Designing a nanobody against a Streptomyces DsbA family protein

How does a binder grip a surface where positive and negative charges crowd around a small hydrophobic patch? This site on a DsbA family protein from Streptomyces sets acidic and basic side chains beside helical leucines and an isoleucine. Charged groups that a binder covers lose their water and need suitable partners in return. Every structure and outcome here is computed, and none is measured.

Target: MSDPTTGAPFSPVVLEAWFDLQCPDCLRALDDVRALRAKYGERLDVRLRHFPLEKHKHAYAAAQAAEEAADQGKGWPYAEALLARTAELGDRGEPVLLEVAGELGLDAEEFDTALIDGRHLLIVDADQAEGKAIKITGTPTYVIDGERLDGGQSQDGLRERIETIADRLLAQG

Starting nanobody: QVQLQESGGGLVQPGGSLRLSCAASGSISDFRFLGWYRQPPGKQREWVATISSAGLTRYADSVKGRFAISRDNAKNTVYLQMNDLKPEDTAVYYCNAKDYDESSWGQGTQVTVSS

Numbering runs sequentially along each chain, without an antibody scheme. Mutations are always in the binder. Each mutant is built on, and compared with, the best design so far, called the template.

1. Q: With lysine in place of Asp101 in CDR3, is the binder a weaker or stronger partner? A: Stronger, the prediction says. Asp101 touches and hydrogen-bonds to target Trp76, whereas lysine forms a salt bridge with target Asp45. A positive charge plausibly suits this acidic neighbour better. Lys101 joins the template.

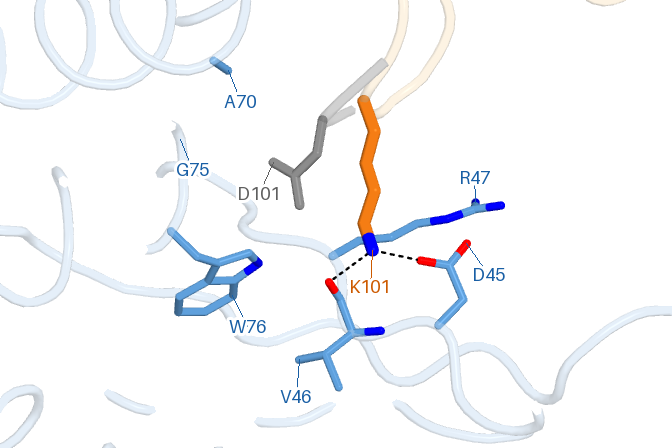
Lysine in place of Asp101 near target Asp45 and Trp76, with the old side chain gray, the new one orange and target residues blue. Dashes in these pictures mark polar contacts in a single prediction; the discussion ignores those that don't recur across predictions.

2. Q: Would a mutant with tryptophan in place of Phe33 (CDR1) and tyrosine in place of Leu56 (CDR2) beat the template? A: Probably not; it is predicted to fall far short. Both original residues rest on target Leu122, and Phe33 also on Ile123. The mutant has no reliable placement. Larger rings may crowd the patch, but neither mutation is tested alone.

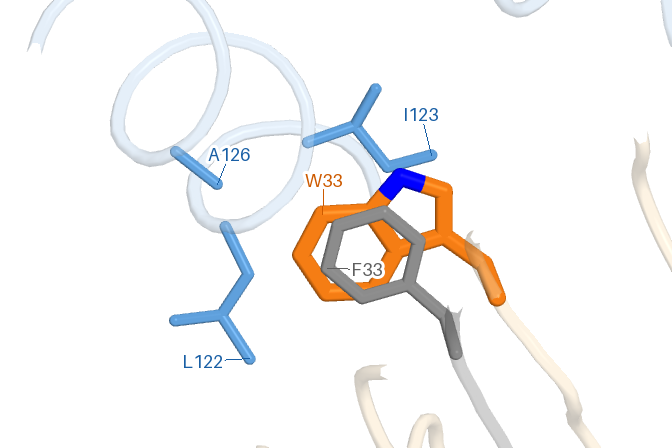
Tryptophan in place of Phe33, with target Leu122, Ile123 and Ala126.

3. Q: How do histidine in place of Arg32 (CDR1) and valine in place of Thr50 (CDR2) affect the bound state? A: It is greatly destabilised in the model, leaving the pose uncertain. Arg32 pairs with target Asp127, despite lying near the like-charged target Arg49, and Thr50 touches target Leu122. Shorter, mostly neutral histidine would struggle to keep that salt bridge, though valine may share the blame.

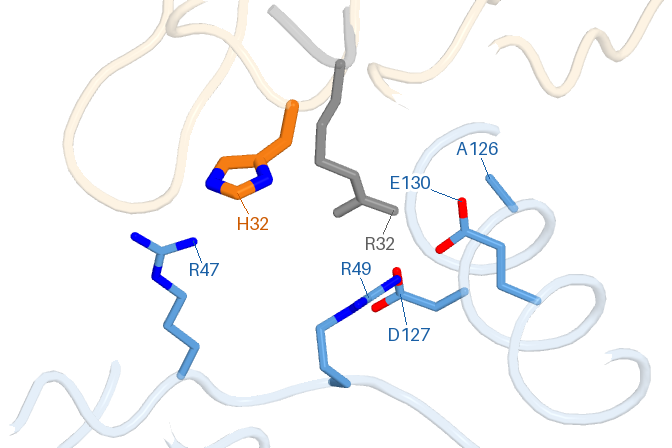
Histidine in place of Arg32, with target Arg49 and Asp127.

4. Q: For binding, is serine in place of Asp30 in CDR1 an upgrade or a downgrade? A: A predicted upgrade. Neither residue makes lasting contact with the target, so contacts do not explain it. Shedding a negative charge may help near a partly acidic surface. Ser30 is carried forward.

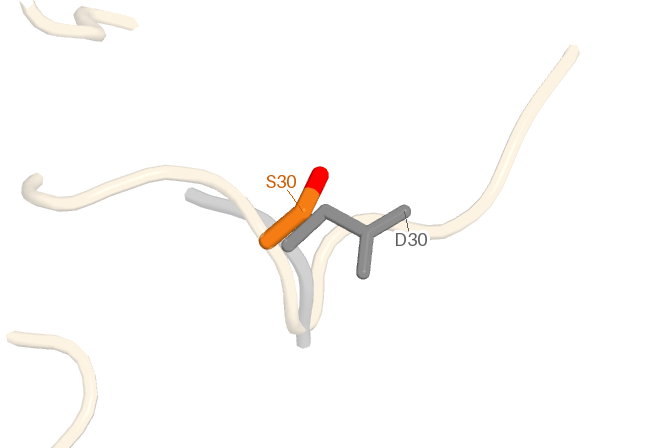
Serine in place of Asp30, with no target residue close enough to draw.

5. Q: Does alanine in place of Ser103 in CDR3 reduce affinity? A: No, predicted affinity stays about as it is. Serine only grazes target Asp71 and alanine has no steady contact, so the hydroxyl seems to contribute little. The template keeps serine.

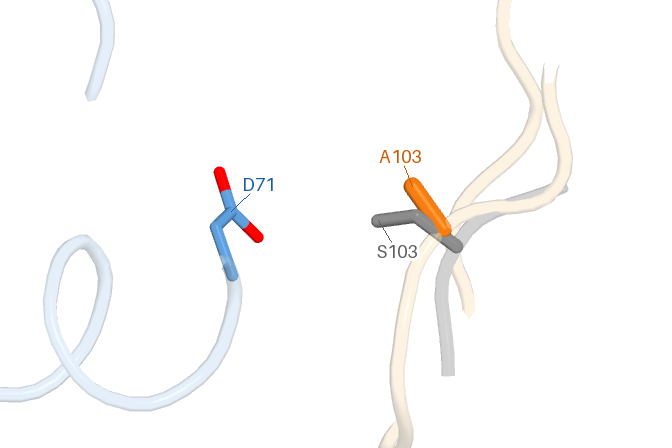
Alanine in place of Ser103, with target Asp71.

6. Q: Are serine in place of Phe33 and arginine in place of Ser103 expected to increase affinity? A: Yes, an increase is expected. Arg103 lies against target Asp71 and forms a salt bridge with it. Ser33 keeps target Ile123 but gives up Leu122 and Ala126. Binder Arg32 gains target Glu67 and Ile123, and binder Arg58 hydrogen-bonds to the backbone of target Gly118, while binder Gln44, Trp47 and Thr50 each lose a contact. Better charge pairing may outweigh the lost packing, but the credit cannot be divided. Both mutations enter the template.

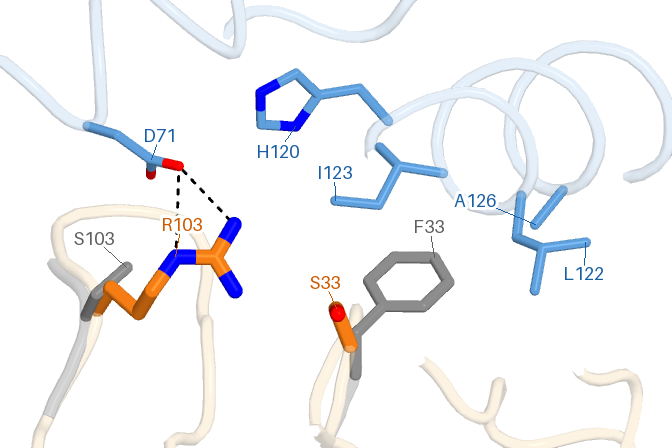
Serine in place of Phe33 and arginine in place of Ser103, with target Asp71, Leu122 and Ile123.

7. Q: Does isoleucine in place of Leu56 make a weaker or stronger partner? A: Apparently neither, by prediction. Both isomers cover target Leu122, and nearby contacts merely reshuffle, suggesting that either hydrophobic shape serves. Leucine stays.

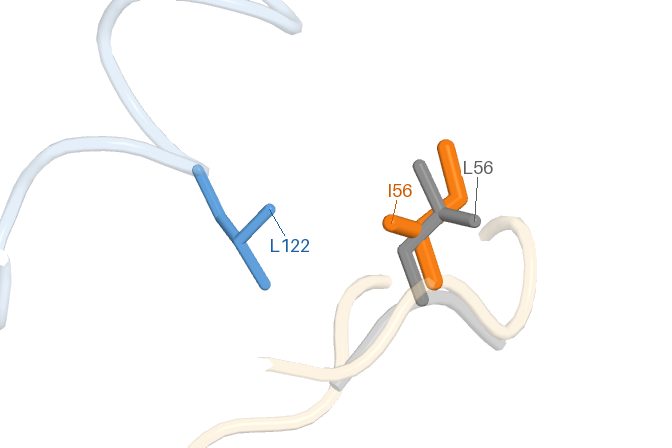
Isoleucine in place of Leu56, with target Leu122.

8. Q: If built, would a mutant with leucine in place of Tyr100 and arginine in place of Lys101, both in CDR3, beat the template? A: Probably not; it is expected to trail badly. Leucine still touches target Arg47 and Arg49. Arg101 bridges to target Asp45, which Lys101 no longer steadily contacts in this template. However, binder Lys98 loses its salt bridge and backbone hydrogen bond to target Glu67, so the new ion pair may come at the cost of a more useful one.

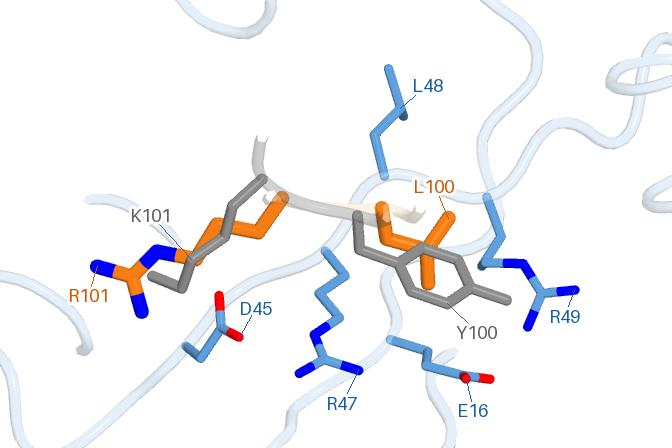
Leucine in place of Tyr100 and arginine in place of Lys101, with target Asp45, Arg47 and Arg49.

9. Q: What does arginine in place of Tyr100 do to the bound state? A: The modelled complex is severely destabilised, with no dependable pose. Tyrosine lies against target Arg47 and Arg49, where another positive charge is probably repelled.

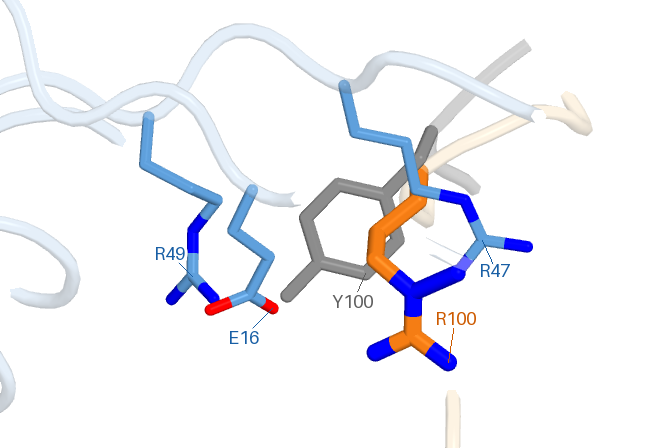
Arginine in place of Tyr100, with target Glu16, Arg47 and Arg49.

10. Q: Is the mutant with tyrosine in place of Arg32 and histidine in place of Arg103 an upgrade or a downgrade? A: A steep predicted downgrade, with no clear binding position. The arginines supply salt bridges to target Glu67, Asp127 and Asp71, which largely uncharged rings are unlikely to replace. Which loss matters more is unresolved.

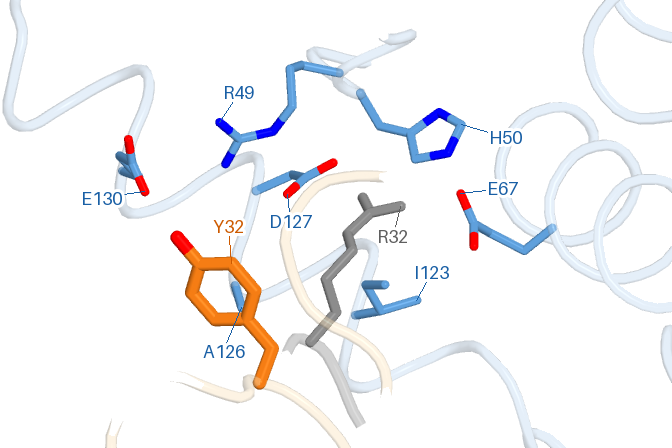
Tyrosine in place of Arg32, with target Glu67, Ile123 and Asp127.

11. Q: Does leucine in place of Tyr100, on its own, reduce affinity? A: Yes, it lowers predicted affinity. Contact with target Arg47 and Arg49 persists, but a flat aromatic ring probably suits their guanidinium groups better. The loss is smaller than in mutant 8, suggesting that Arg101 adds harm there.

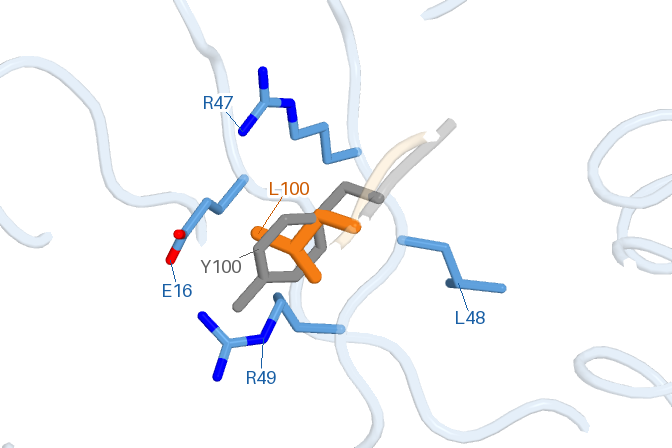
Leucine in place of Tyr100, with target Arg47 and Arg49.

12. Q: Should tyrosine in place of Thr50, with arginine in place of Tyr100, increase affinity? A: No; a large decrease is expected, and the pose is unresolved. Thr50 only brushes target Arg119 and Leu122. Arg100 alone already does comparable damage, so Tyr50 offers no rescue and its own effect is unknown.

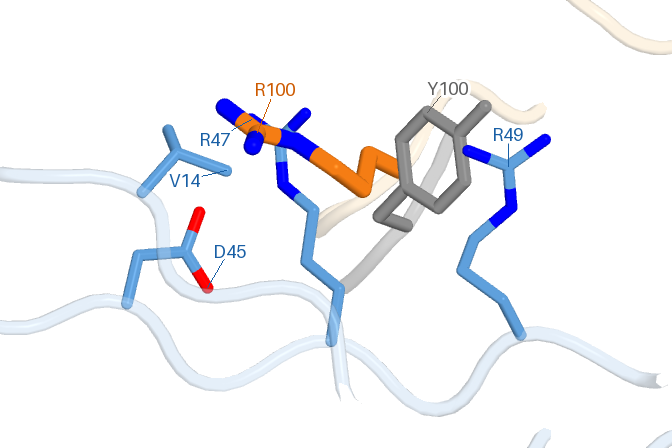
Arginine in place of Tyr100, overlaid on the template's pose, with target Asp45, Arg47 and Arg49.

13. Q: Is the binder a weaker or stronger partner with histidine in place of Tyr100? A: Neither, as modelled. Histidine also rests on target Arg47 and Arg49. Given the leucine and arginine results, a mostly neutral aromatic ring seems to be what counts. Tyrosine stays.

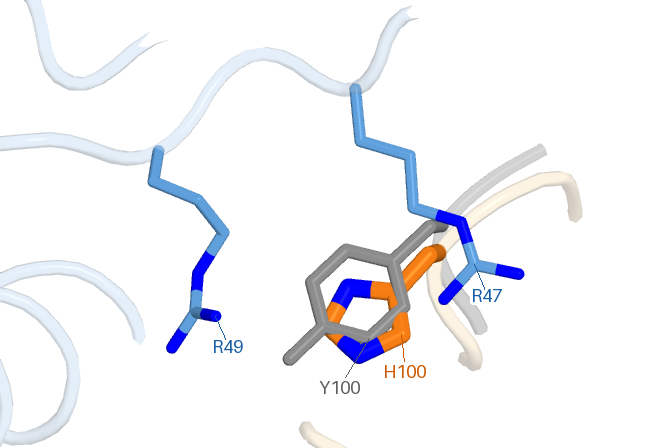
Histidine in place of Tyr100, with target Arg47 and Arg49.

14. Q: Would glycine in place of Ser52 in CDR2 beat the template? A: Probably not; they are predicted to be about even. Serine's contact with target Leu122 fades to a light touch with glycine, so it appears dispensable. The template is unchanged.

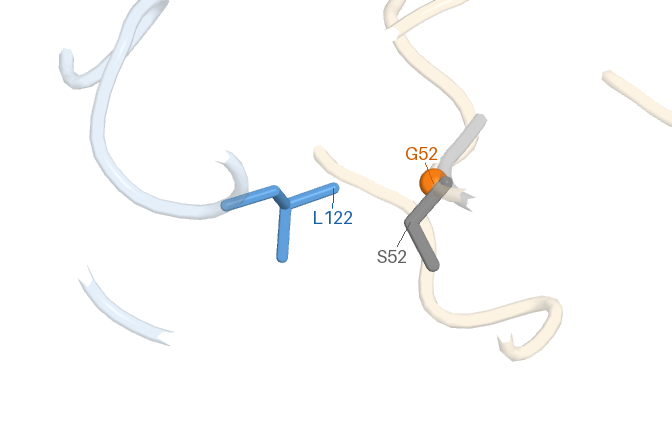
Glycine in place of Ser52, with target Leu122.

15. Q: How do asparagine in place of Ser33 and tyrosine in place of Arg103 affect the bound state? A: It is strongly destabilised in the prediction. Asn33 still touches target Ile123 and Tyr103 touches target Asp71, but the salt bridge from position 103 disappears, as does binder Leu56's contact with target Leu122. The missing charge is a likely cause, though asparagine may contribute.

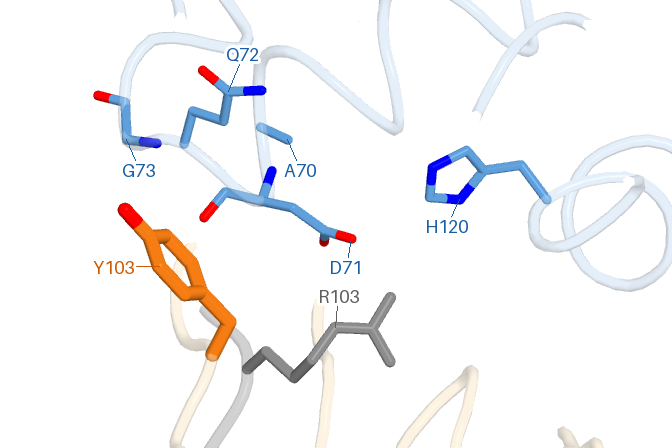
Tyrosine in place of Arg103, with target Asp71 and His120.

16. Q: Is the mutant with aspartate in place of Lys101 and serine in place of Arg103 an upgrade or a downgrade? A: A computed downgrade. Asp101 just skims target Ala70 and Trp76, and Ser103 offers target Asp71 a hydrogen bond instead of a salt bridge. New framework contacts, including an ion pair between binder Arg45 and target Glu110, do not compensate. Making CDR3 more negative probably hurts here.

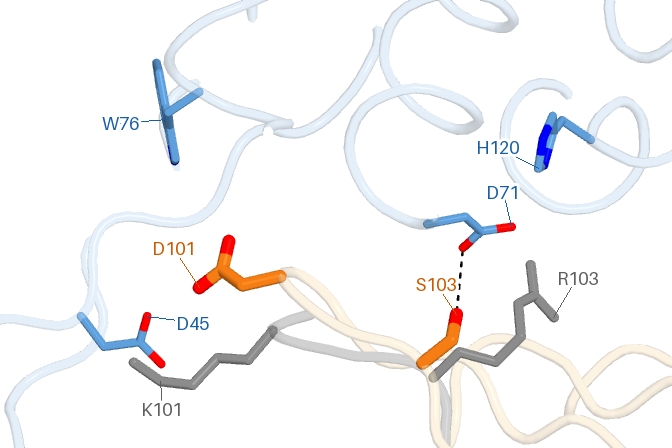
Aspartate in place of Lys101 and serine in place of Arg103, with target Asp45, Asp71 and Trp76.

17. Q: Does glycine in place of Lys101 reduce affinity? A: No, computed affinity hardly changes. Lysine has no steady partner, glycine grazes target Ala70, and binder Lys98 gains packing against target Glu67 and Asp71. Mutant 1 may therefore owe more to removing aspartate than to adding lysine. The template keeps Lys101.

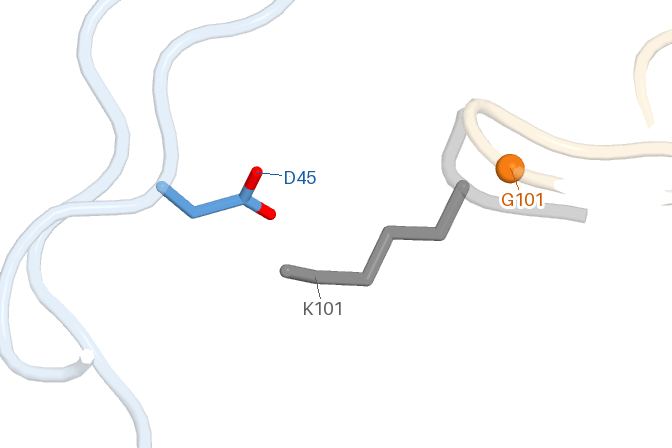
Glycine in place of Lys101, with target Asp45.

The best design is mutant 6, carrying Ser30, Ser33, Lys101 and Arg103. Its interface is modelled with confidence, and it is predicted to bind far better than the starting nanobody.

Final sequence: QVQLQESGGGLVQPGGSLRLSCAASGSISSFRSLGWYRQPPGKQREWVATISSAGLTRYADSVKGRFAISRDNAKNTVYLQMNDLKPEDTAVYYCNAKDYKERSWGQGTQVTVSS

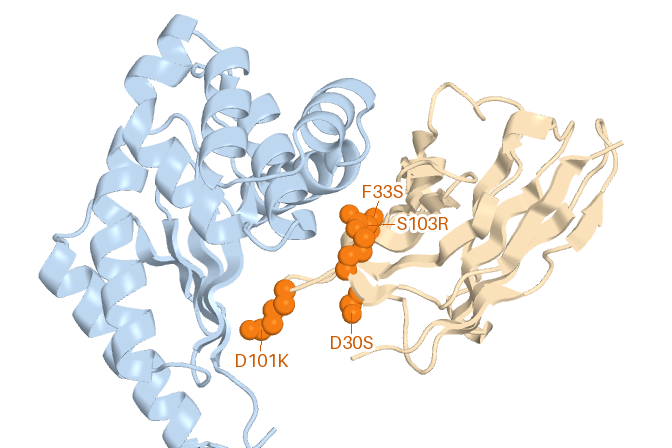
The final complex, with the target pale blue, the binder pale orange and side chains that differ from the start as orange spheres.

What does this target want? The predictions favor positive binder residues facing its acids: Arg32 at target Glu67 and Asp127, Lys98 at Glu67 and Asp71, and Arg103 at Asp71. Binder position 100 does best with tyrosine or histidine against target Arg47 and Arg49. Leucine or isoleucine at binder position 56 covers target Leu122, alongside binder Arg58, while binder Trp47 rests on target Asp117 and Arg119. Small residues suffice at binder positions 33 and 52, and at 101 glycine serves as well as lysine.

The predictions argue against aspartate at binder positions 30 and 101, and against arginine or leucine at 100. With less certainty, since these mutations come only in pairs, they also discourage replacing Arg32 or Arg103 and putting larger rings at 33 and 56.